Designing a minibinder against methylglyoxal synthase

The site on this methylglyoxal synthase from Peptoniphilaceae poses a problem of mixed chemistry. A small nonpolar patch on one helix lies between a cluster of charged side chains and loops rich in serine and glycine, so a binder that covers it also takes water away from polar groups.

Target sequence: MINKKIIVSEKKNIALVAHDHKKKELLDWIKRHEDKLMGHNFIGTGTTAAIISNKTSLNVKRLSSGPLGGDQQLGALISKGKIDILIFFWDPLEAQPHDPDVKALLRISTLYDIAMATSPTTADYILSSPMFDEKYEVRVLDSEYSVEERIERDDFED

Starting minibinder, 63 residues: MEILNELYEENPEFKERFLAIQEKYGIIASTESELMDQVYEKMVEDDLEAGDLFIKLLNKYYD

Backbone model:
Amino acid sequence: MINKKIIVSEKKNIALVAHDHKKKELLDWIKRHEDKLMGHNFIGTGTTAAIISNKTSLNVKRLSSGPLGGDQQLGALISKGKIDILIFFWDPLEAQPHDPDVKALLRISTLYDIAMATSPTTADYILSSPMFDEKYEVRVLDSEYSVEERIERDDFED
Amino acid sequence: MEILNELYEENPEFKERFLAIQEKYGIIASTESELMDQVYEKMVEDDLEAGDLFIKLLNKYYD
Repeated sequence: MINKKIIVSEKKNIALVAHDHKKKELLDWIKRHEDKLMGHNFIGTGTTAAIISNKTSLNVKRLSSGPLGGDQQLGALISKGKIDILIFFWDPLEAQPHDPDVKALLRISTLYDIAMATSPTTADYILSSPMFDEKYEVRVLDSEYSVEERIERDDFED
Repeated sequence: MEILNELYEENPEFKERFLAIQEKYGIIASTESELMDQVYEKMVEDDLEAGDLFIKLLNKYYD
């Protein structure tokens, strides 16, 4: 079994996802940390990306849903090494069938060693870490990854 | 359809335009969030005014 090293750049590719009842909390968290977040790349599901871009200074790229849905498209980006950090505020008490599949995103994020926060406190820990401002390596199993050495990383583009 | 029903009640014009886009493109989604995202995607392409109204209503809903 061969591991591949993926380089996470100083400028992070950050996915922003929230269940409907947690979108307000995500917006509030972003506003509290807006200065620290500026300068990084952001992607979110369609309406969530539009709301954040409208209510904050962040430019959040809108994830195209495609025929399989937005969570499948996010999973594809993670498997291609295009996501460095996942901020995913899901609602354990009022999760609805129409919300993104929590287990699917947790599974793919764990498989690809994505820095992940599912609560504001954990997200605060990520932002306060020196790693947030630094380049670092993660290891991924080569057989589960479409291998292309990512020396030149674009913001969510191939 | 918790959020969409509230938006429909807030603005019947929005309801008409949302359903028209959904019907026009035959959009079927397994969750409300995905339905909203797919319809919004087509609004941006085909009915930008409705897309702008949609985001305005969502911004108010999340205030």

Every structure and binding outcome here is computed, and none is measured.

At the start, helix 3 of the binder sets D37, Y40 and E41 against the target around T45–T47 and R62–S64. Helix 4 covers target T47, A50 and I51, while helix 1 reaches target D20 and H21. Each step applies script-chosen edits to the current lead, the best binder design so far.

Step 1 combines M36Q and K60E, and predicted affinity improves over the starting design. In helix 3, the methionine grazes target D20 and T47, and the glutamine grazes only T47. Position 60 in helix 4 has no lasting contact either way, and binder Y62 loses its hydrogen bond to the backbone of target D20. These contacts do not explain the gain. Both edits are carried forward.

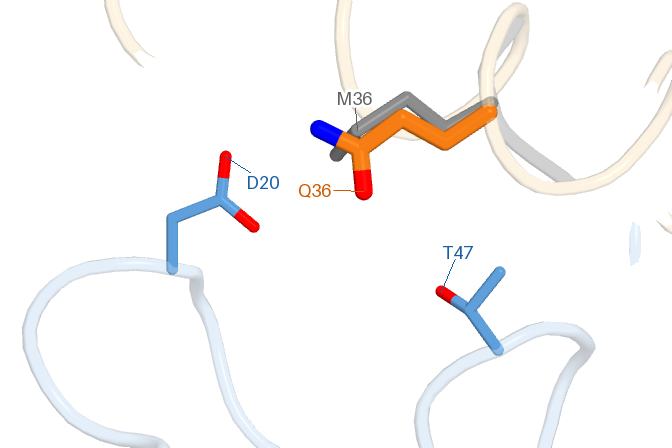
M36Q beside target D20 and T47, with the old side chain in gray, the new one in orange and target residues in blue. Here and below, any dashes link polar atoms that lie close in one sampled model; the text counts only contacts that most of the models share.

In step 2, the S33Q and L48P form is predicted to perform better than the current lead. The serine in helix 3 only brushes target D20 and K23, whereas the longer glutamine hydrogen bonds to the backbone of target A18 and D20. Position 48 in helix 4 stays off the target. The reach of the amide is a plausible cause, though the edits are not tested apart. Both are kept.

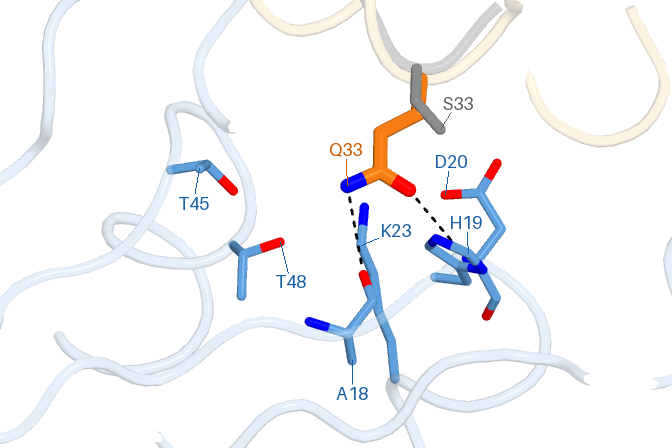
S33Q among target A18, H19, D20 and K23.

Step 3 puts E2T and L58I on the binder, and predicted affinity falls far below that of the current lead. Binder L58 in helix 4 rests on target T47 and I51, but isoleucine, which branches closer to the backbone, keeps only I51. The threonine gives up a faint touch on target H21. Poorer coverage of the nonpolar patch may be responsible, but either edit could contribute. Neither is kept.

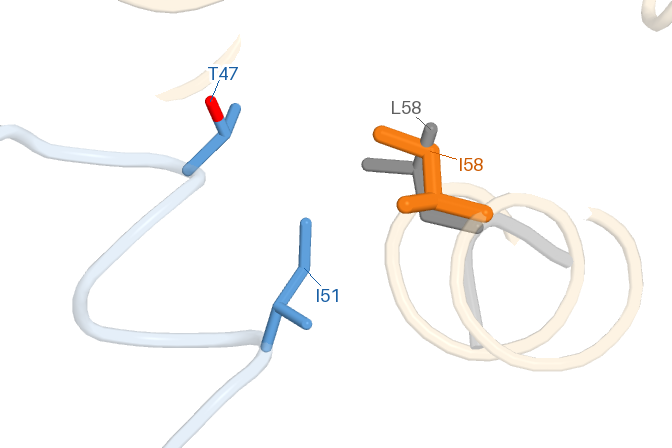
L58I beside target T47 and I51.

In step 4, the I55L and E60K variant is expected to bind more weakly than the current lead. Leucine at 55 in helix 4 stays on target A50 but trades N54 for I51, and binder N59 loses its own contact with I51. The restored lysine makes no steady contact, though its charge may be less welcome near the target's lysines. Shape and charge cannot be separated here, and both edits are dropped.

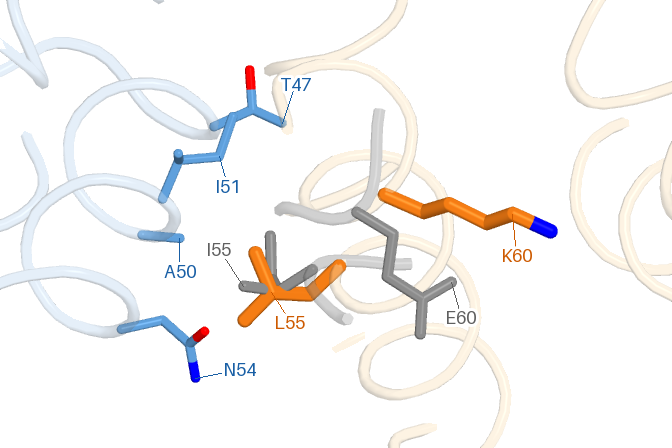
I55L and E60K, with target T47, A50, I51 and N54.

Step 5, E41K with Y62F, brings a steep decline in predicted affinity. Binder E41 in helix 3 hydrogen bonds to target S64 and the backbone of S65. Lysine keeps the backbone bond but loses S64, and it reverses the charge in the neighborhood of target R62. Phenylalanine in helix 4 retains the tyrosine's contacts with target K23 and I51 and adds D20, which makes E41K the likelier, though unproven, cause. The lead is unchanged.

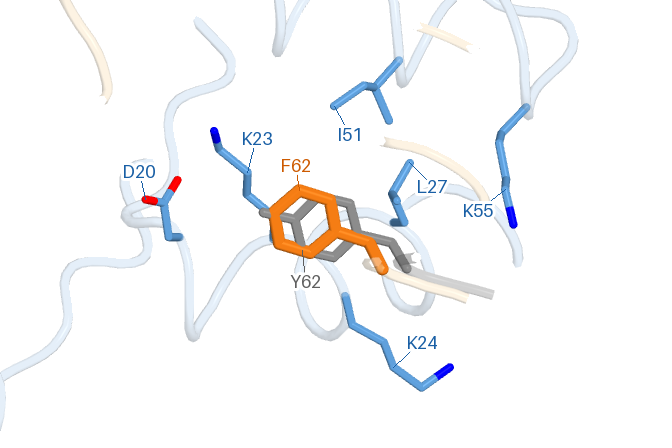
Y62F among target D20, K23, I51 and K55.

In step 6, the I3M and Y40F form is predicted to perform worse than the current lead. Methionine in helix 1 lies against target D20 as isoleucine does. Phenylalanine in helix 3 keeps the tyrosine's contacts with target T47, A50 and R62 and adds G46. The missing hydroxyl may matter beside the arginine, but the contacts offer no clear explanation. Both edits are discarded.

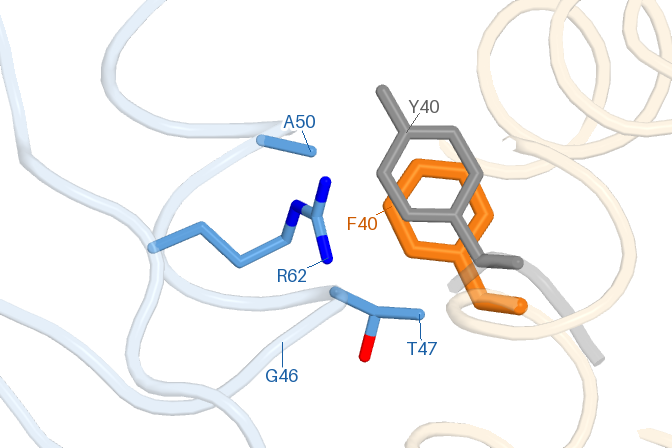
Y40F against target G46, T47, A50 and R62.

Step 7 places Q33D and Q38I in helix 3, and modelled affinity decreases. The aspartate forms a salt bridge with target K23, but it gives up the glutamine's backbone hydrogen bonds and sits close to the like charge of target D20. Those costs may outweigh the bridge. Position 38 only skims the target loop around S65 in either form. Neither edit is kept.

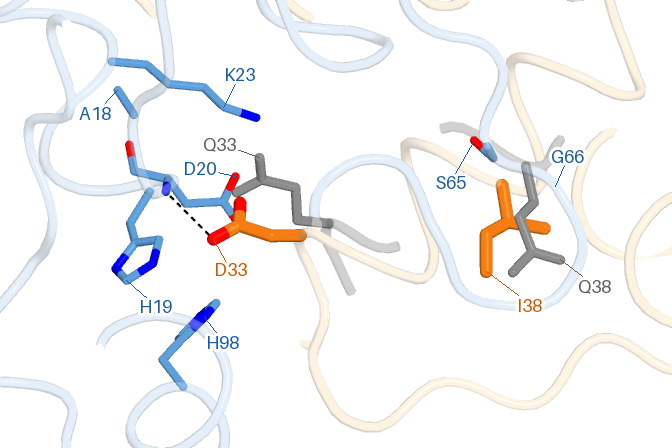
Q33D and Q38I, with target A18, D20, K23, S65 and G66.

In step 8, the E2S and E41W variant has a far weaker predicted hold on the target than the current lead. Tryptophan lies against target S64 and S65 and hydrogen bonds to S65, but the glutamate's charge and its bond to S64 are gone. Serine loses the faint contact with target H21. A bulky ring probably suits this polar loop less than a carboxylate does, although the serine may share the blame. Both are dropped.

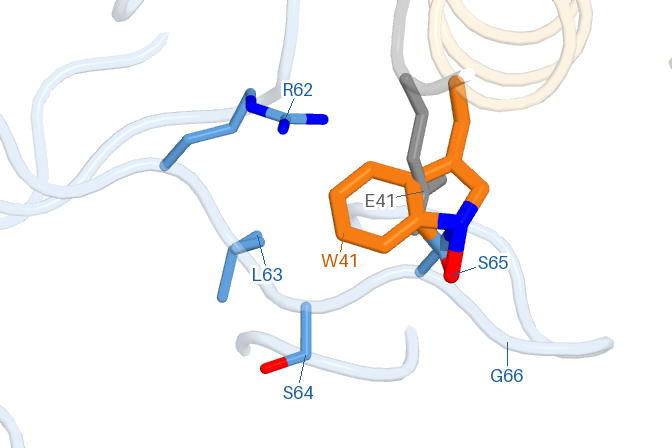
E41W along target R62 through G66.

Step 9 pairs Q33M with E41Y, and computed affinity declines sharply. Methionine leans on target H19 and D20 without the glutamine's hydrogen bonds. Tyrosine spreads across target G46 and R62–S65 and bonds to the backbone of G46 and L63, yet it too lacks the charge and the S64 bond. Broader contact apparently does not replace the polar pairings that these edits remove, and the current lead stands.

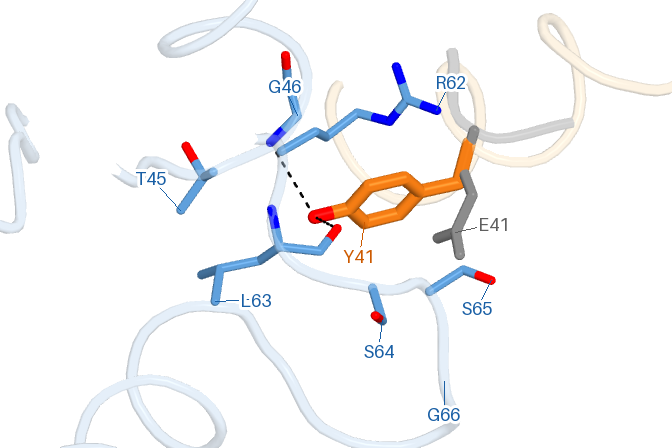
E41Y beside target G46 and R62 through G66.

In step 10, the Q33Y and E34S form is predicted to perform far worse than the current lead. Tyrosine presses against target H19, D20 and K23 and hydrogen bonds to T45, in place of the glutamine's backbone bonds. Next door, serine loses a glancing contact with target G69. The ring may be too bulky for this charged region, but its effect is not isolated. Neither edit is retained.

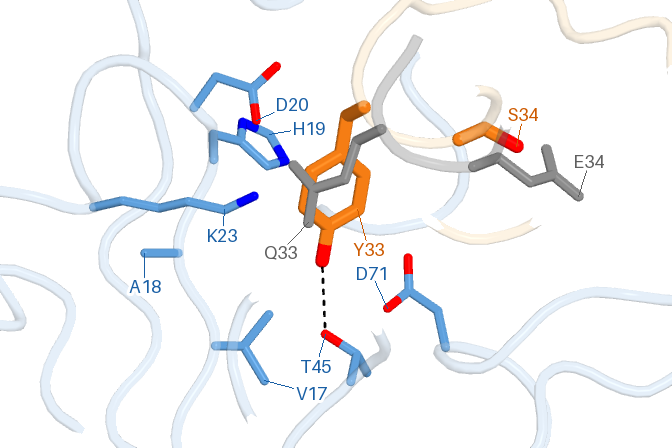
Q33Y and E34S, with target H19, D20, K23 and T45.

Step 11 makes the single edit I55Y, and predicted affinity decreases greatly. Tyrosine still meets target A50 and N54 and even adds a hydrogen bond to N54. Elsewhere, however, binder D37, F54 and N59 lose their packing against target G46, T47 and I51, respectively. This suggests that the large ring disturbs the seating of its neighbors. Isoleucine stays.

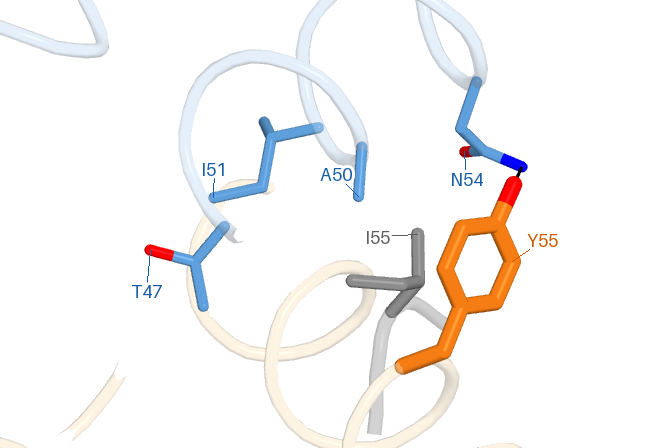
I55Y against target T47, A50, I51 and N54.

In step 12, the Q33K variant is expected to bind more weakly than the current lead. Lysine only brushes target A18, D20, T45 and D71, forming no salt bridge with either aspartate and losing the backbone hydrogen bonds. Nearby target K23 may offset any attraction to the acids. The edit is dropped.

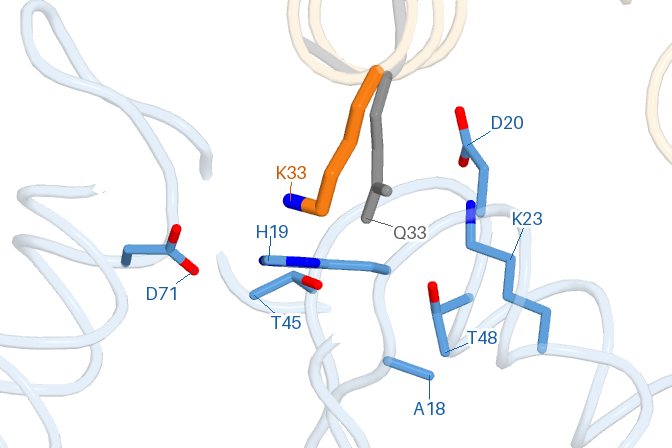
Q33K among target A18, D20, K23, T45 and D71.

Step 13, F54R, gives a large decline in predicted affinity. The phenylalanine in helix 4 rests on target T47. With arginine, the binder cannot be placed reliably on the target, so its new contacts are unknown. A charge in this nonpolar position could upset either the interface or the binder's own fold. Phenylalanine stays.

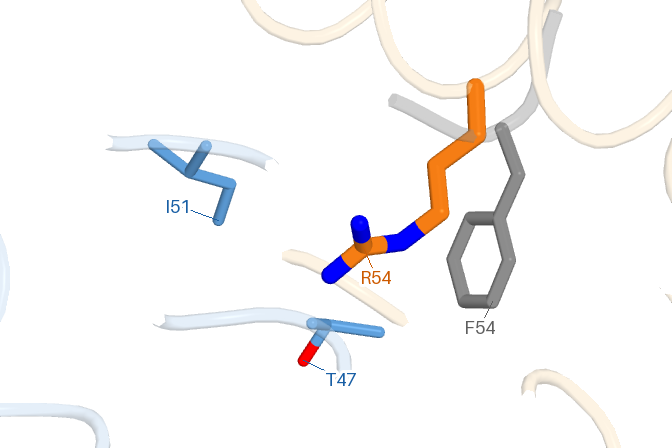
F54R beside target T47 and I51, with the variant laid onto the earlier design's pose.

In step 14, the E34D and I55V form is predicted to perform about on a par with the current lead. Valine preserves the contacts with target A50 and N54, and aspartate loses only a light touch on target G69. Valine shares isoleucine's branching next to the backbone, which may be why it is tolerated. Binder Q33 also loses its bond to target A18, so that bond alone seems not to be decisive. The edits are not adopted.

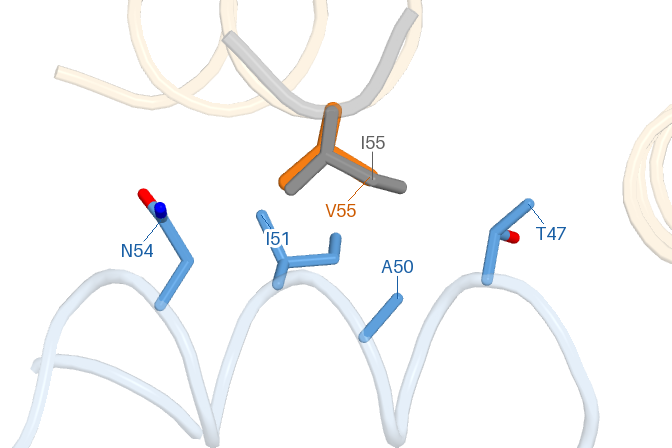
I55V against target T47, A50, I51 and N54.

Step 15 puts V44Q in helix 3, and modelled affinity decreases. Both side chains merely graze target R62. Binder Q33 loses its bond to target A18 and binder N59 slips off target I51, but nothing at the edited position explains the result. Valine stays.

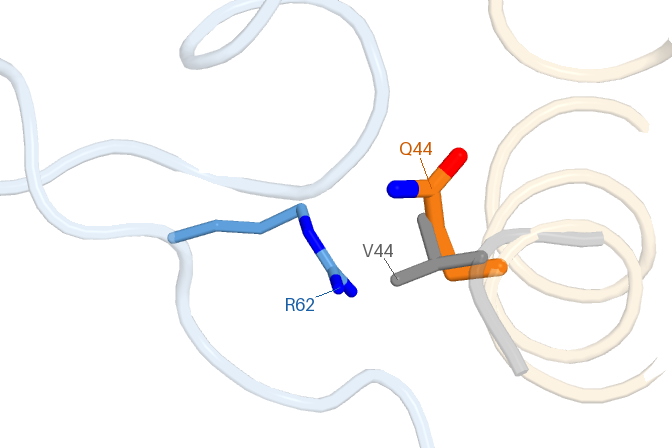
V44Q beside target R62.

In step 16, the N59A variant is predicted to bind more strongly than the current lead. The asparagine in helix 4 touches target I51 and K55 and hydrogen bonds to N54. Alanine keeps only the contact with K55 and the bond from its own backbone to that residue. The contacts do not account for the gain, but alanine favors a helix and spares the cost of stripping water from an amide. The edit is carried forward.

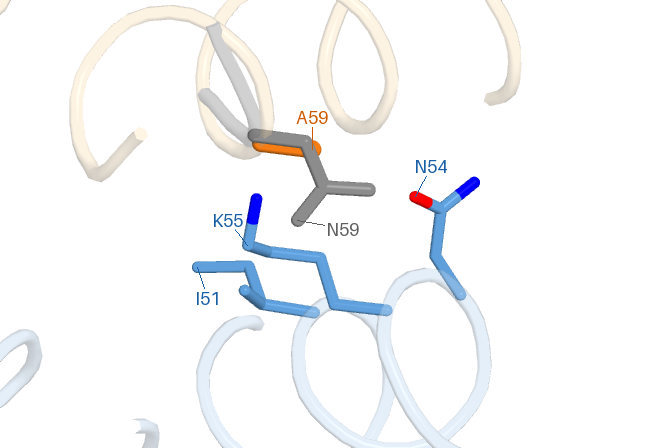
N59A beside target I51, N54 and K55.

Step 17, Q33L, brings a decline in predicted affinity. In the current lead, the glutamine now makes only light contacts with target A18, H19, D20, K23, T45 and T48. Leucine lightly touches target D20, K23 and T47. Even without fixed hydrogen bonds, an amide probably suits these polar surroundings better than a hydrocarbon. Glutamine stays.

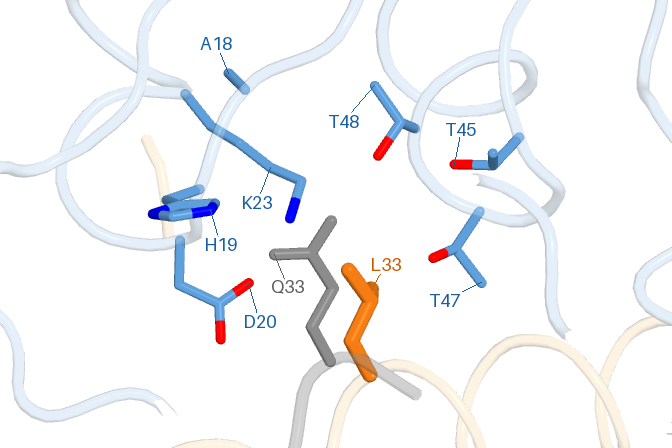
Q33L among target A18, H19, D20, K23 and T47.

In step 18, the Y40M form is predicted to perform worse than the current lead. Methionine keeps target T47 and A50 but loses R62. Binder D37 also loses its packing against target G46, as do binder F54 and I55 against target T47. The flat ring seems both to engage the arginine and to help seat its neighbors. The edit is dropped.

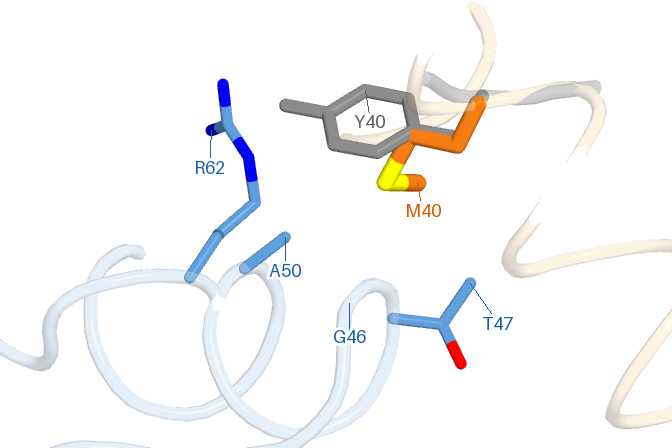
Y40M against target G46, T47, A50 and R62.

The best design overall is the lead from step 16. It carries S33Q, M36Q, L48P, N59A and K60E, and it is predicted to bind far better than the start, with a confidently modelled interface.

Final sequence: MEILNELYEENPEFKERFLAIQEKYGIIASTEQELQDQVYEKMVEDDPEAGDLFIKLLAEYYD

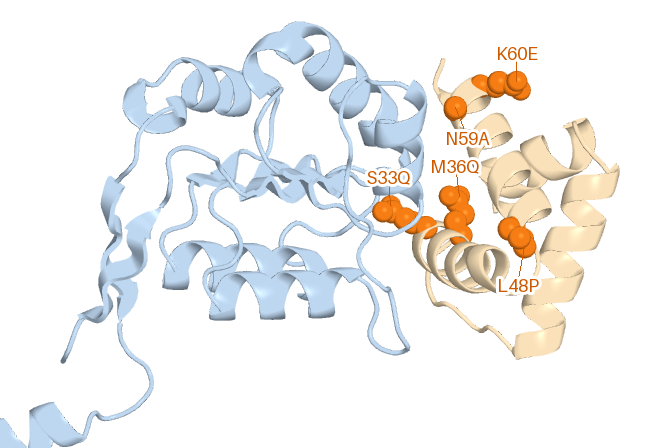
The whole final complex, with the target in pale blue, the binder in pale orange and side chains that differ from the start as orange spheres.

The predictions favor a closely fitted nonpolar center over target T47, A50 and I51. On the binder, that means aromatic rings at 40 and 54, leucine at 58, and a compact branched isoleucine or valine at 55. Binder Y40 also reaches target R62, binder Y62 spans target K23 and I51, and alanine is preferred to asparagine at binder position 59.

Around that center, the models favor polar partners. Binder D37 hydrogen bonds to target T47 and binder D63 forms a salt bridge with target K55, though neither is tested by an edit. Glutamate at binder position 41 engages the target's S64–G66 loop, and every variant replacing it fares far worse, always alongside a second edit. At binder position 33, near the opposite charges of target D20 and K23, neutral, polar glutamine is favored. The predictions argue against charged or nonpolar side chains at 33, a positive charge or ring at 41, arginine at 54 and a bulky ring at 55, even where the replacement adds a hydrogen bond or salt bridge.